Client: The target is the divalent-cation tolerance protein CutA: MSGTVWIVQTTLSGEMNEAEVGMWCQSIIDSNLAACVDIKRTNSVYRWEGEIHNTPEWNIQMRTSESKKGELISKIKSEHSYDVPAIFWWAADSTKEYYDWVQG

The starting binder is this nanobody: QVQLVESGGALVQPGGSLRLSCAASGFTISRYLMRWYRQAPGKEREWVAAILPKTYLTTYEDSVKGRFTISRDDARNTVYLQMNSLKPEDTAVYYCAAIRLYSPPDPGPPGAETHWGQGTQVTVSS

A model of the two together, with the target as the first chain:
């Protein structure tokens, strides 16, 4: 039997250094809203006002429970430095043992 | 005119304390990531401390943790660095920086991401 782990994802500006990103992510863990946060460097390619842009960012992927998902999303939205942050979430099947750990 | 002005640098003895200030004019710091950097003679400028906008979460370079405290007063448009238990190794010119963070779909204005101050000298010597 599998359990549902919720994945919540956002990006942070590539201008932030590793310590700043780490502290932002640690605050999520310290608030008990996610069991784990993955941090990856990425580049975002997009069109804005007719121009193609390629900007470095940090991809932040969080693993949480259904009961915590809503509060986590609200915290990210309220505390994000961007005016219109990308915030995505989806349900994932997980092995029972990992699901149990994420649930707490 | 956009400007950051550091002040409070002085000559102090080892173990002493100083409070640096960084006053902003021509823009408001409330949406900016604020950092302190320092540059010792003959060395590259190094990051010291940062305070995030909105959350006011702080982080520090390892050698200053527990001794330095960054804070911000967005109403006074000013950032501070309280430096305690100063060591000779802390001797440097200290710089304040303000960084505006942008993301897709808004890349921000060209060349307008970071503002720097002129620096203030801190000397720790017996």

Where do they meet?

Consultant: Nothing here is measured; all structures and effects on binding are computed. Numbering is sequential along each chain, not an antibody scheme.

One target helix presents A19, E20, M23, W24 and S27 to binder L33, R35, W47, A50, L52, L57 and T59. Binder R31, K54 and T55 meet the target stretch from E79 to D83. The binder's CDR3 loop reaches target S13, M16 and S81 and the aromatics Y46, W48 and Y82.

Client: The first round is P105I. Is the prediction better, worse or a tie?

Consultant: A tie. The proline only grazes target W48, while isoleucine packs against target W48 and V84 and makes a backbone hydrogen bond to W48. The added contacts bring no evident advantage, so the starting sequence remains the working design.

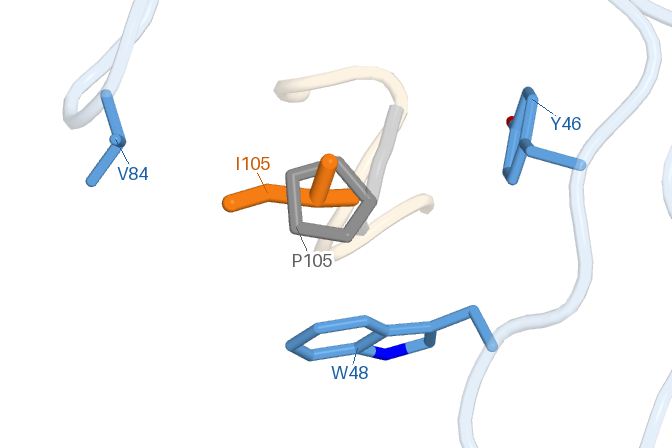
P105I beside target Y46, W48 and V84, with the old side chain gray, the new one orange and target residues blue. Dashes in these pictures mark polar contacts in a single prediction; the text follows the consensus of the predictions, so the two can differ.

Client: If the binder carried R31Y and T59H, would binding get stronger?

Consultant: No, it is predicted to weaken greatly. Tyrosine 31 gives up the salt bridge to target D83, and histidine 59 keeps target A19 and M23 but loses E20. New contacts from binder L52 to target M16 and binder I99 to target E15 do not compensate. Either mutation could be responsible.

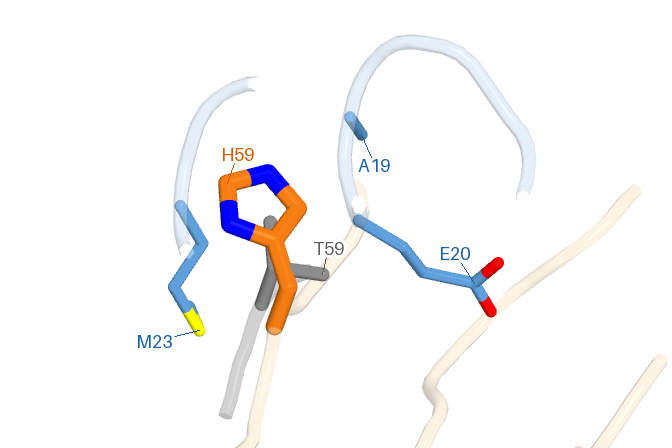
T59H beside target A19, E20 and M23.

Client: In what direction, if any, would L33V with L57D move binding?

Consultant: Sharply downward, by prediction. The shorter valine hardly reaches target E20, which the leucine rests against, and aspartate 57 keeps target M23 but loses S27. Thinner packing and a charge beside a greasy methionine are both plausible costs.

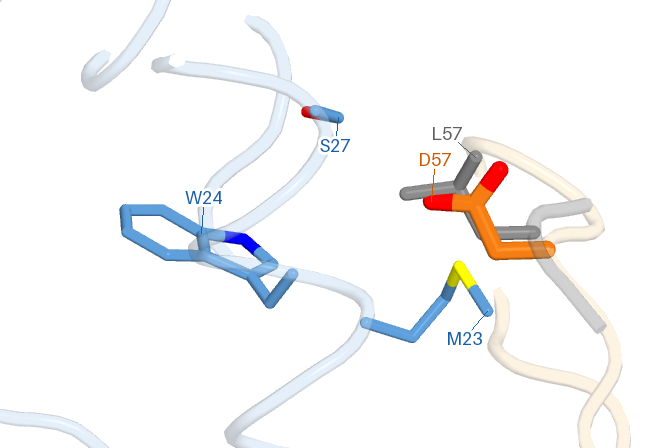
L57D with target M23, W24 and S27.

Client: What is the net effect of R31N plus P105G?

Consultant: No net effect is predicted. The salt bridge from position 31 to target D83 goes, as does the proline's faint touch on target W48. Meanwhile binder L52 picks up target E20, and binder L101 and A112 pick up target E15. That bridge appears dispensable, or at least replaceable.

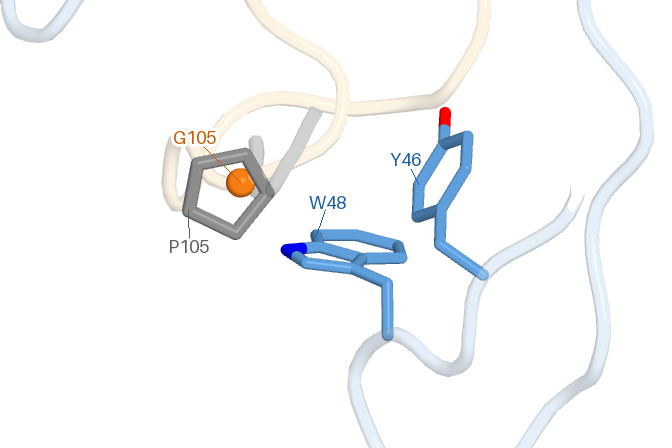
P105G near target Y46 and W48.

Client: How would you tag D106A: better, worse or tie?

Consultant: A computed tie. The aspartate brushes target W48, and alanine brushes target D83 and V84 instead, while binder L101 gains target E15. Neither side chain is much engaged, which may be why removing the charge matters little.

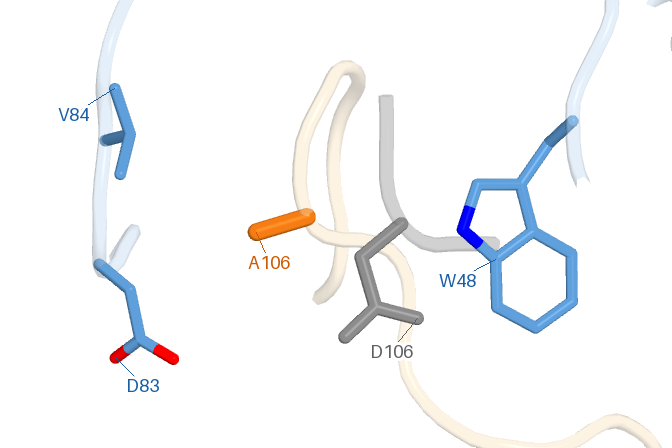
D106A with target W48, D83 and V84.

Client: Would T55K with P107Q strengthen binding?

Consultant: No, it is expected to stay about the same. Lysine 55 lies against target E79 as threonine does, without forming a salt bridge. Position 107 trades target W48 for D83, but binder P109 takes up W48, possibly covering the loss. The working design is still the original.

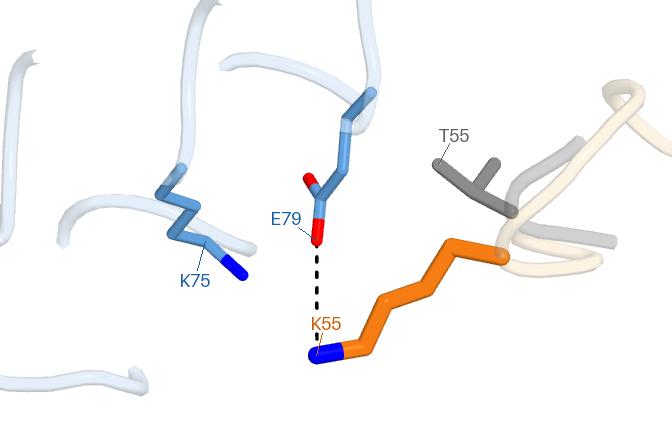
T55K near target K75 and E79.

Client: Which way, if any, does binding go with T59R and P107I?

Consultant: Steeply downward in the prediction. The original threonine sits against target A19, E20 and M23, and the proline against target W48. The variant cannot be placed reliably on the target, so there are no new contacts to read. Arginine may be too bulky for the helix face, but that is inference.

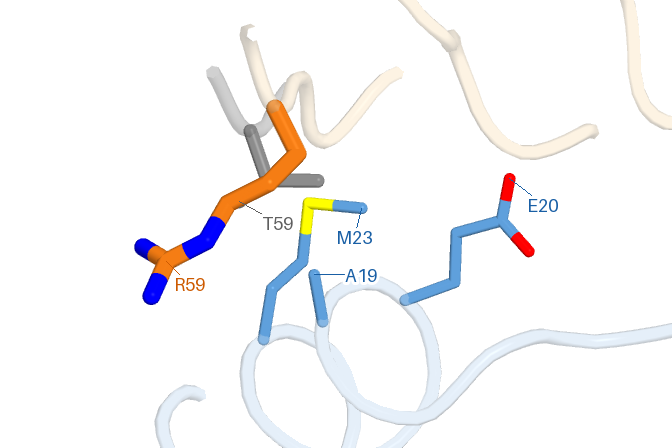
T59R with target A19, E20 and M23.

Client: What is the net result of P107G alone?

Consultant: A predicted net gain, and this becomes the working design. Glycine keeps only a trace of the proline's contact with target W48, but binder D106 now meets target Y82, and binder L101 and A112 meet target E15. Replacing a rigid proline may let CDR3 settle more comfortably. The E15 contacts also appear in ties, so they cannot be the whole explanation.

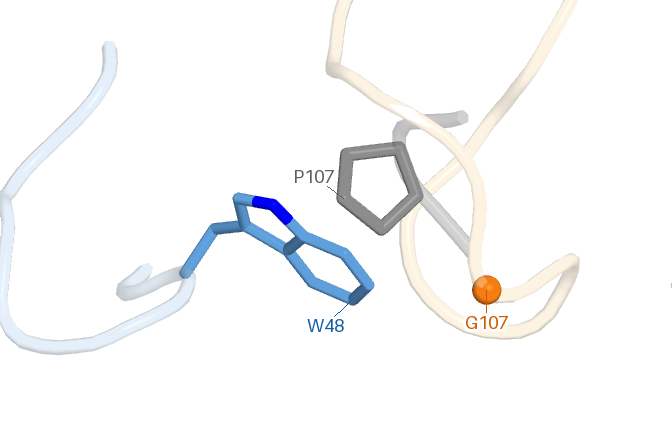
P107G near target W48, with the old binder laid onto the new pose.

Client: Better, worse or tie for R35N with T55I?

Consultant: Far worse, as modelled. Binder R35 forms a salt bridge with target E20 and a hydrogen bond to the backbone of target E15, while binder T55 leans on target E79. The variant has no trustworthy bound structure, but asparagine lacks both the charge and the reach that arginine uses here.

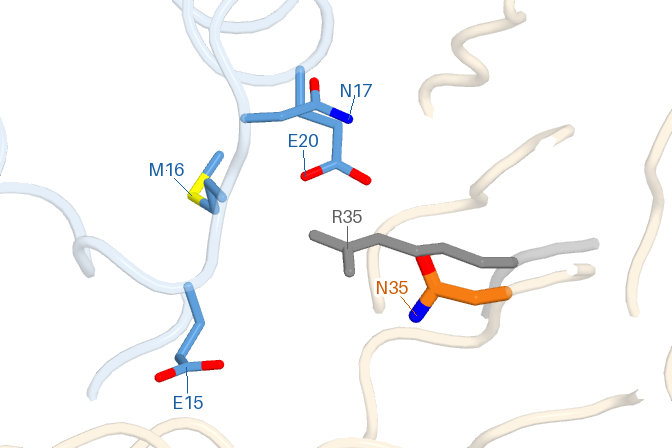
R35N with target E15, M16, N17 and E20.

Client: If the binder carried just R35L, would it bind more strongly?

Consultant: No, predicted binding is much weaker, again with no dependable placement. This round isolates position 35. Leucine can supply neither the salt bridge to target E20 nor the side-chain hydrogen bond to target E15, which suggests that the arginine anchors the binder on this acidic patch.

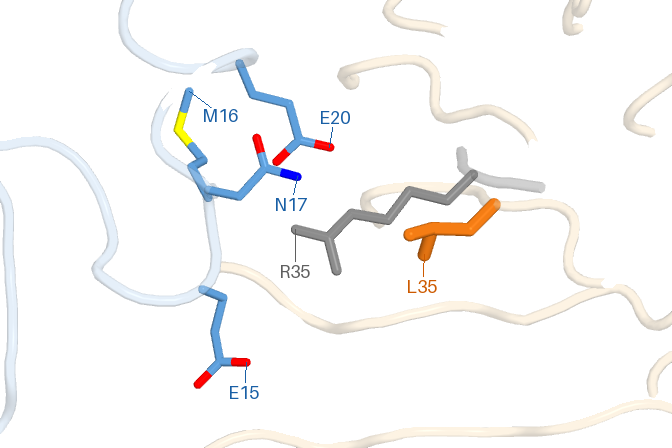
R35L with target E15, M16, N17 and E20.

Client: Where would P104M with D106K move binding?

Consultant: It is predicted to stay put. Methionine covers target Y46 and W48 as the proline does. In the working design, binder D106 touches target Y82 and hydrogen-bonds to the backbone of target D83 and V84, but sits near D83's negative charge. Lysine simply packs against those last two residues. Lost hydrogen bonds and relieved repulsion may cancel.

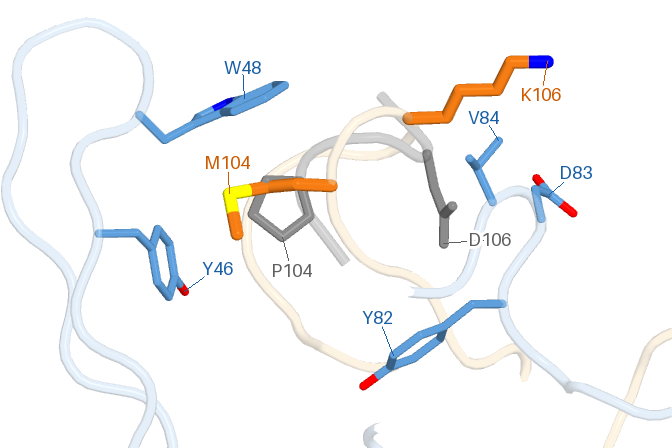
D106K and P104M among target Y46, W48, Y82, D83 and V84.

Client: What is the net effect of T59F and R100Y?

Consultant: A large predicted loss. Tyrosine 100 forfeits the arginine's salt bridge to target D83, although binder K54 forms one instead. Position 59 shifts from target A19 and E20 to E20, M23 and W24, while binder L33 loses target E20 and binder L52 loses target W24. The ring may displace its neighbors, though its share of the loss is uncertain.

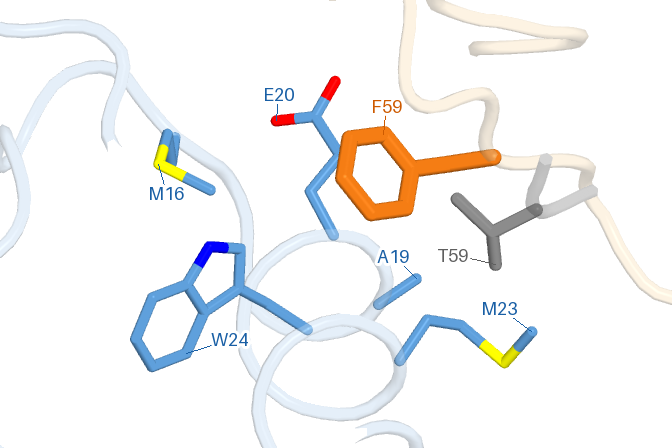
T59F with target M16, A19, E20, M23 and W24.

Client: Which tag fits S103G with P104F: better, worse or tie?

Consultant: Tie is the prediction. Phenylalanine keeps the proline's partners, target Y46 and W48, and glycine retains little of the serine's contact with target Y82. Binder L101 also loses that tyrosine, and binder P110 exchanges target W48 and H53 for target T55. This part of CDR3 seems able to rearrange cheaply.

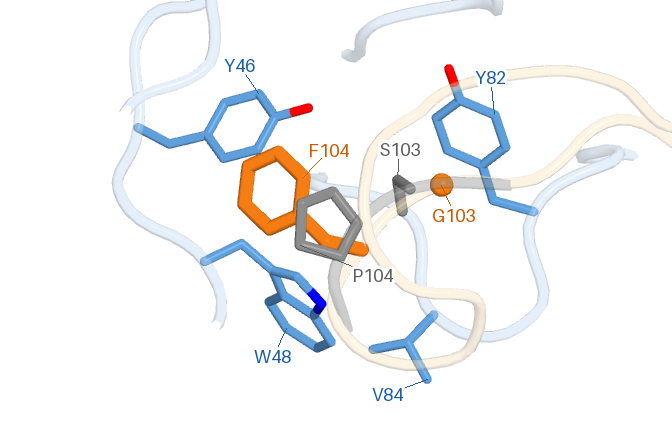
P104F and S103G near target Y46, W48, Y82 and V84.

Client: Would binding get stronger with L52H and G108I?

Consultant: No, it is expected to weaken. Leucine 52 packs against target E20 and W24, whereas histidine only skims target M16, W24, E79 and S81. Binder K54 also loses its hydrogen bond to target H80, and binder L57 loses target S27. Position 108 just grazes target W48 either way, so the histidine is the likelier cause.

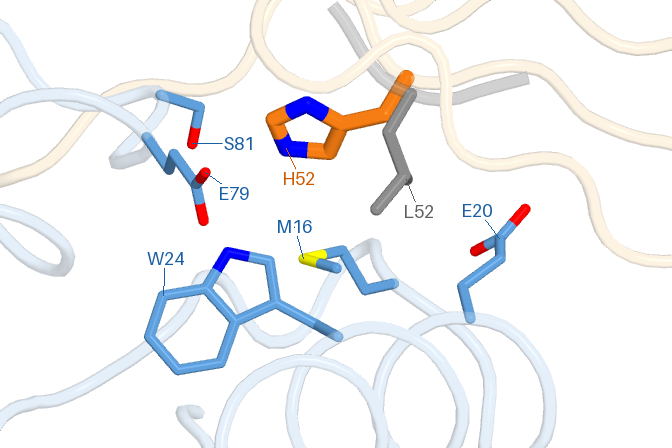
L52H among target M16, E20, W24, E79 and S81.

Client: In what direction, if any, do L33F and Y102F take it?

Consultant: Downward, as computed. Phenylalanine 33 adds target M16 and S81 to the leucine's contact with E20, but binder L101 loses target S81. Position 102 stays at the fringe of target Y82. The larger residue at 33 may be competing with CDR3 for space.

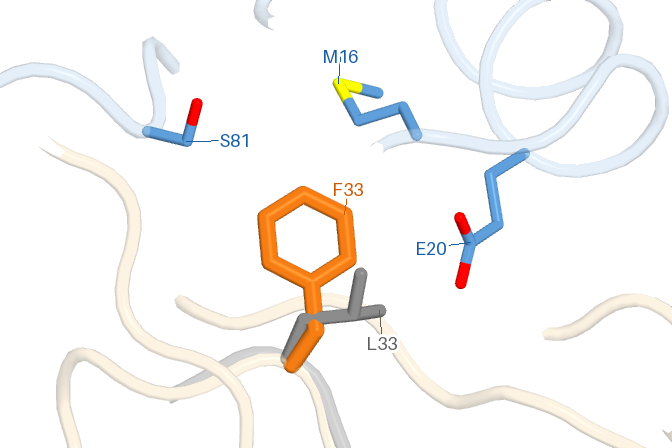
L33F beside target M16, E20 and S81.

Client: What does K54G do on balance?

Consultant: Essentially nothing to predicted binding. The lysine rests on target E79 and hydrogen-bonds to the backbone of target H80, while glycine makes no lasting contact. Those interactions apparently contribute little. The working design still carries only P107G.

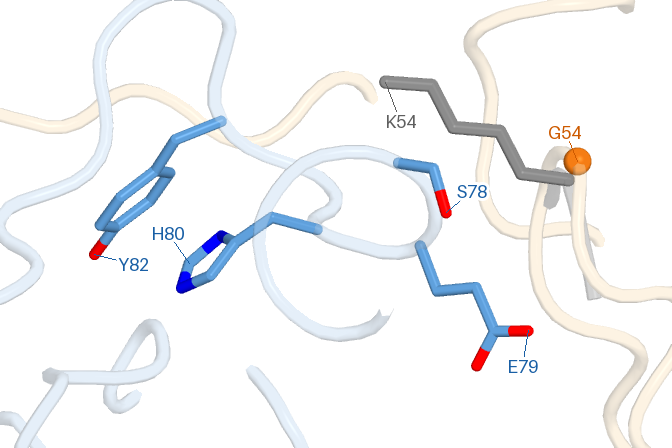
K54G near target S78, E79, H80 and Y82.

Client: Is T59V with D106S better, worse or a tie?

Consultant: Better by prediction, and both mutations join the working design. Valine swaps threonine's hydroxyl for a methyl, keeping target A19 and E20 and adding M23, a sensible match for a largely nonpolar spot. Serine 106 is only lightly in touch with target D83 and V84, giving up the aspartate's hydrogen bonds along with its charge repulsion. Either change, or both, could supply the gain.

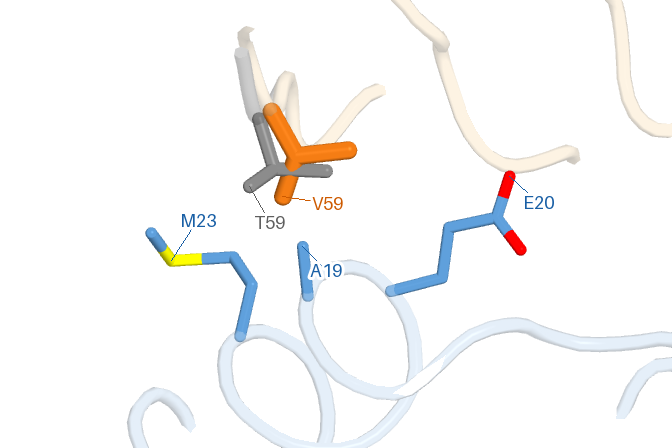
T59V beside target A19, E20 and M23.

Client: If that binder carried L52N and K54N, would binding strengthen?

Consultant: No, it is predicted to fall steeply. Asparagine 52 loses the leucine's packing on target E20 and scarcely reaches W24. Asparagine 54 loses target E79 and the hydrogen bond to H80, and binder P104 slips off target W48. Since position 54 tolerates glycine, the loss of hydrophobic packing at 52 is the stronger suspect.

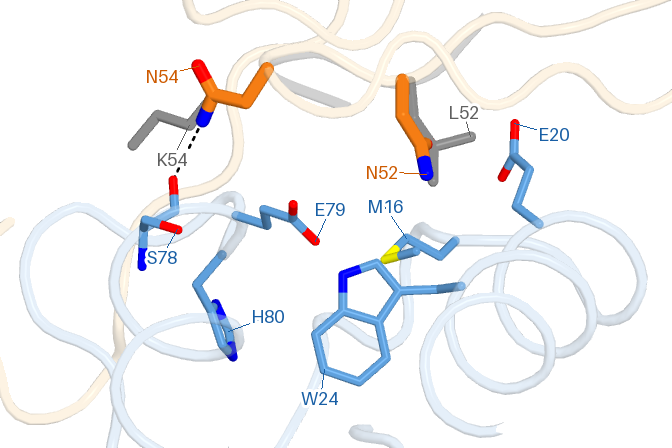
K54N and L52N with target M16, E20, W24, S78, E79 and H80.

Client: Which way, if any, would V59I move binding?

Consultant: Downward in the prediction, so valine stays. Isoleucine touches the same target residues, A19, E20 and M23, but binder W47 loses its contact with target A19. One extra carbon may be enough to crowd this spot.

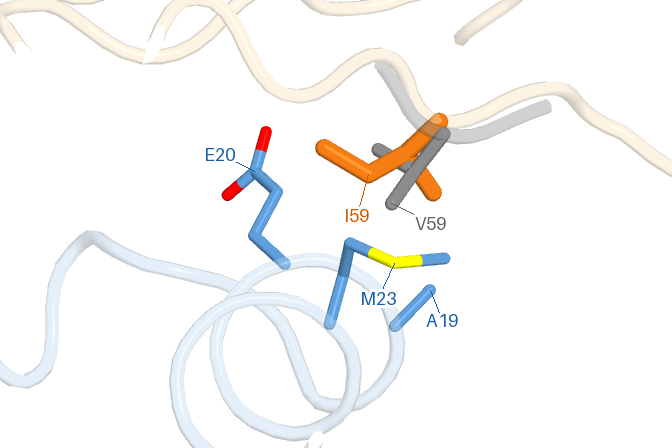
V59I beside target A19, E20 and M23.

Client: Which design ranks highest overall?

Consultant: The one carrying T59V, D106S and P107G, which is predicted to bind far better than the start and has a confidently modelled interface. Its sequence is: QVQLVESGGALVQPGGSLRLSCAASGFTISRYLMRWYRQAPGKEREWVAAILPKTYLTVYEDSVKGRFTISRDDARNTVYLQMNSLKPEDTAVYYCAAIRLYSPPSGGPPGAETHWGQGTQVTVSS

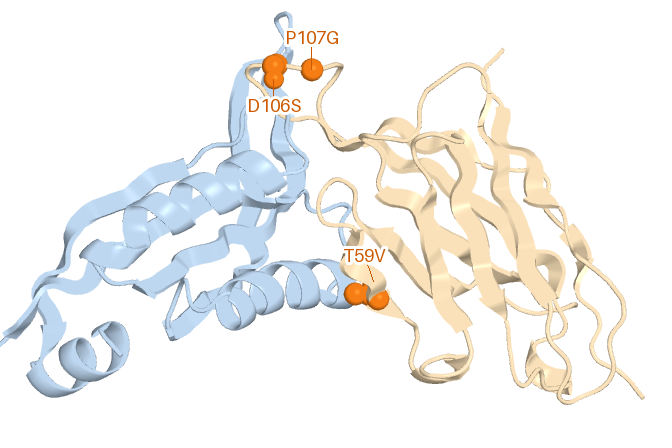
The whole final complex, with the target pale blue, the binder pale orange and side chains that differ from the start as orange spheres.

Client: So what does this target want from a binder?

Consultant: The predictions favor arginine at binder position 35, pairing with target E20 and the backbone of E15. Around it they favor closely fitted hydrophobic side chains on the target helix from A19 to S27: binder leucines at 33, 52 and 57, with valine at 59 and W47 sharing target A19. The case for the leucines rests on paired mutations, so it is less certain than the case for R35.

In CDR3 they favor glycine at 107, with serine at 106 in the best combination. There, binder R100 pairs with target D83, binder L101 spans target S13, E15, M16, S81 and Y82, and binder P104 and P110 cover target Y46 and W48. Binder positions 31, 54, 55 and 103 to 106 each accept some substitution.

The things to avoid are removing R35, putting anything larger than valine at 59, and probably making 52 or 57 polar or resizing 33. Extra contacts alone do not ensure stronger predicted binding, especially when they cost a neighbor its own.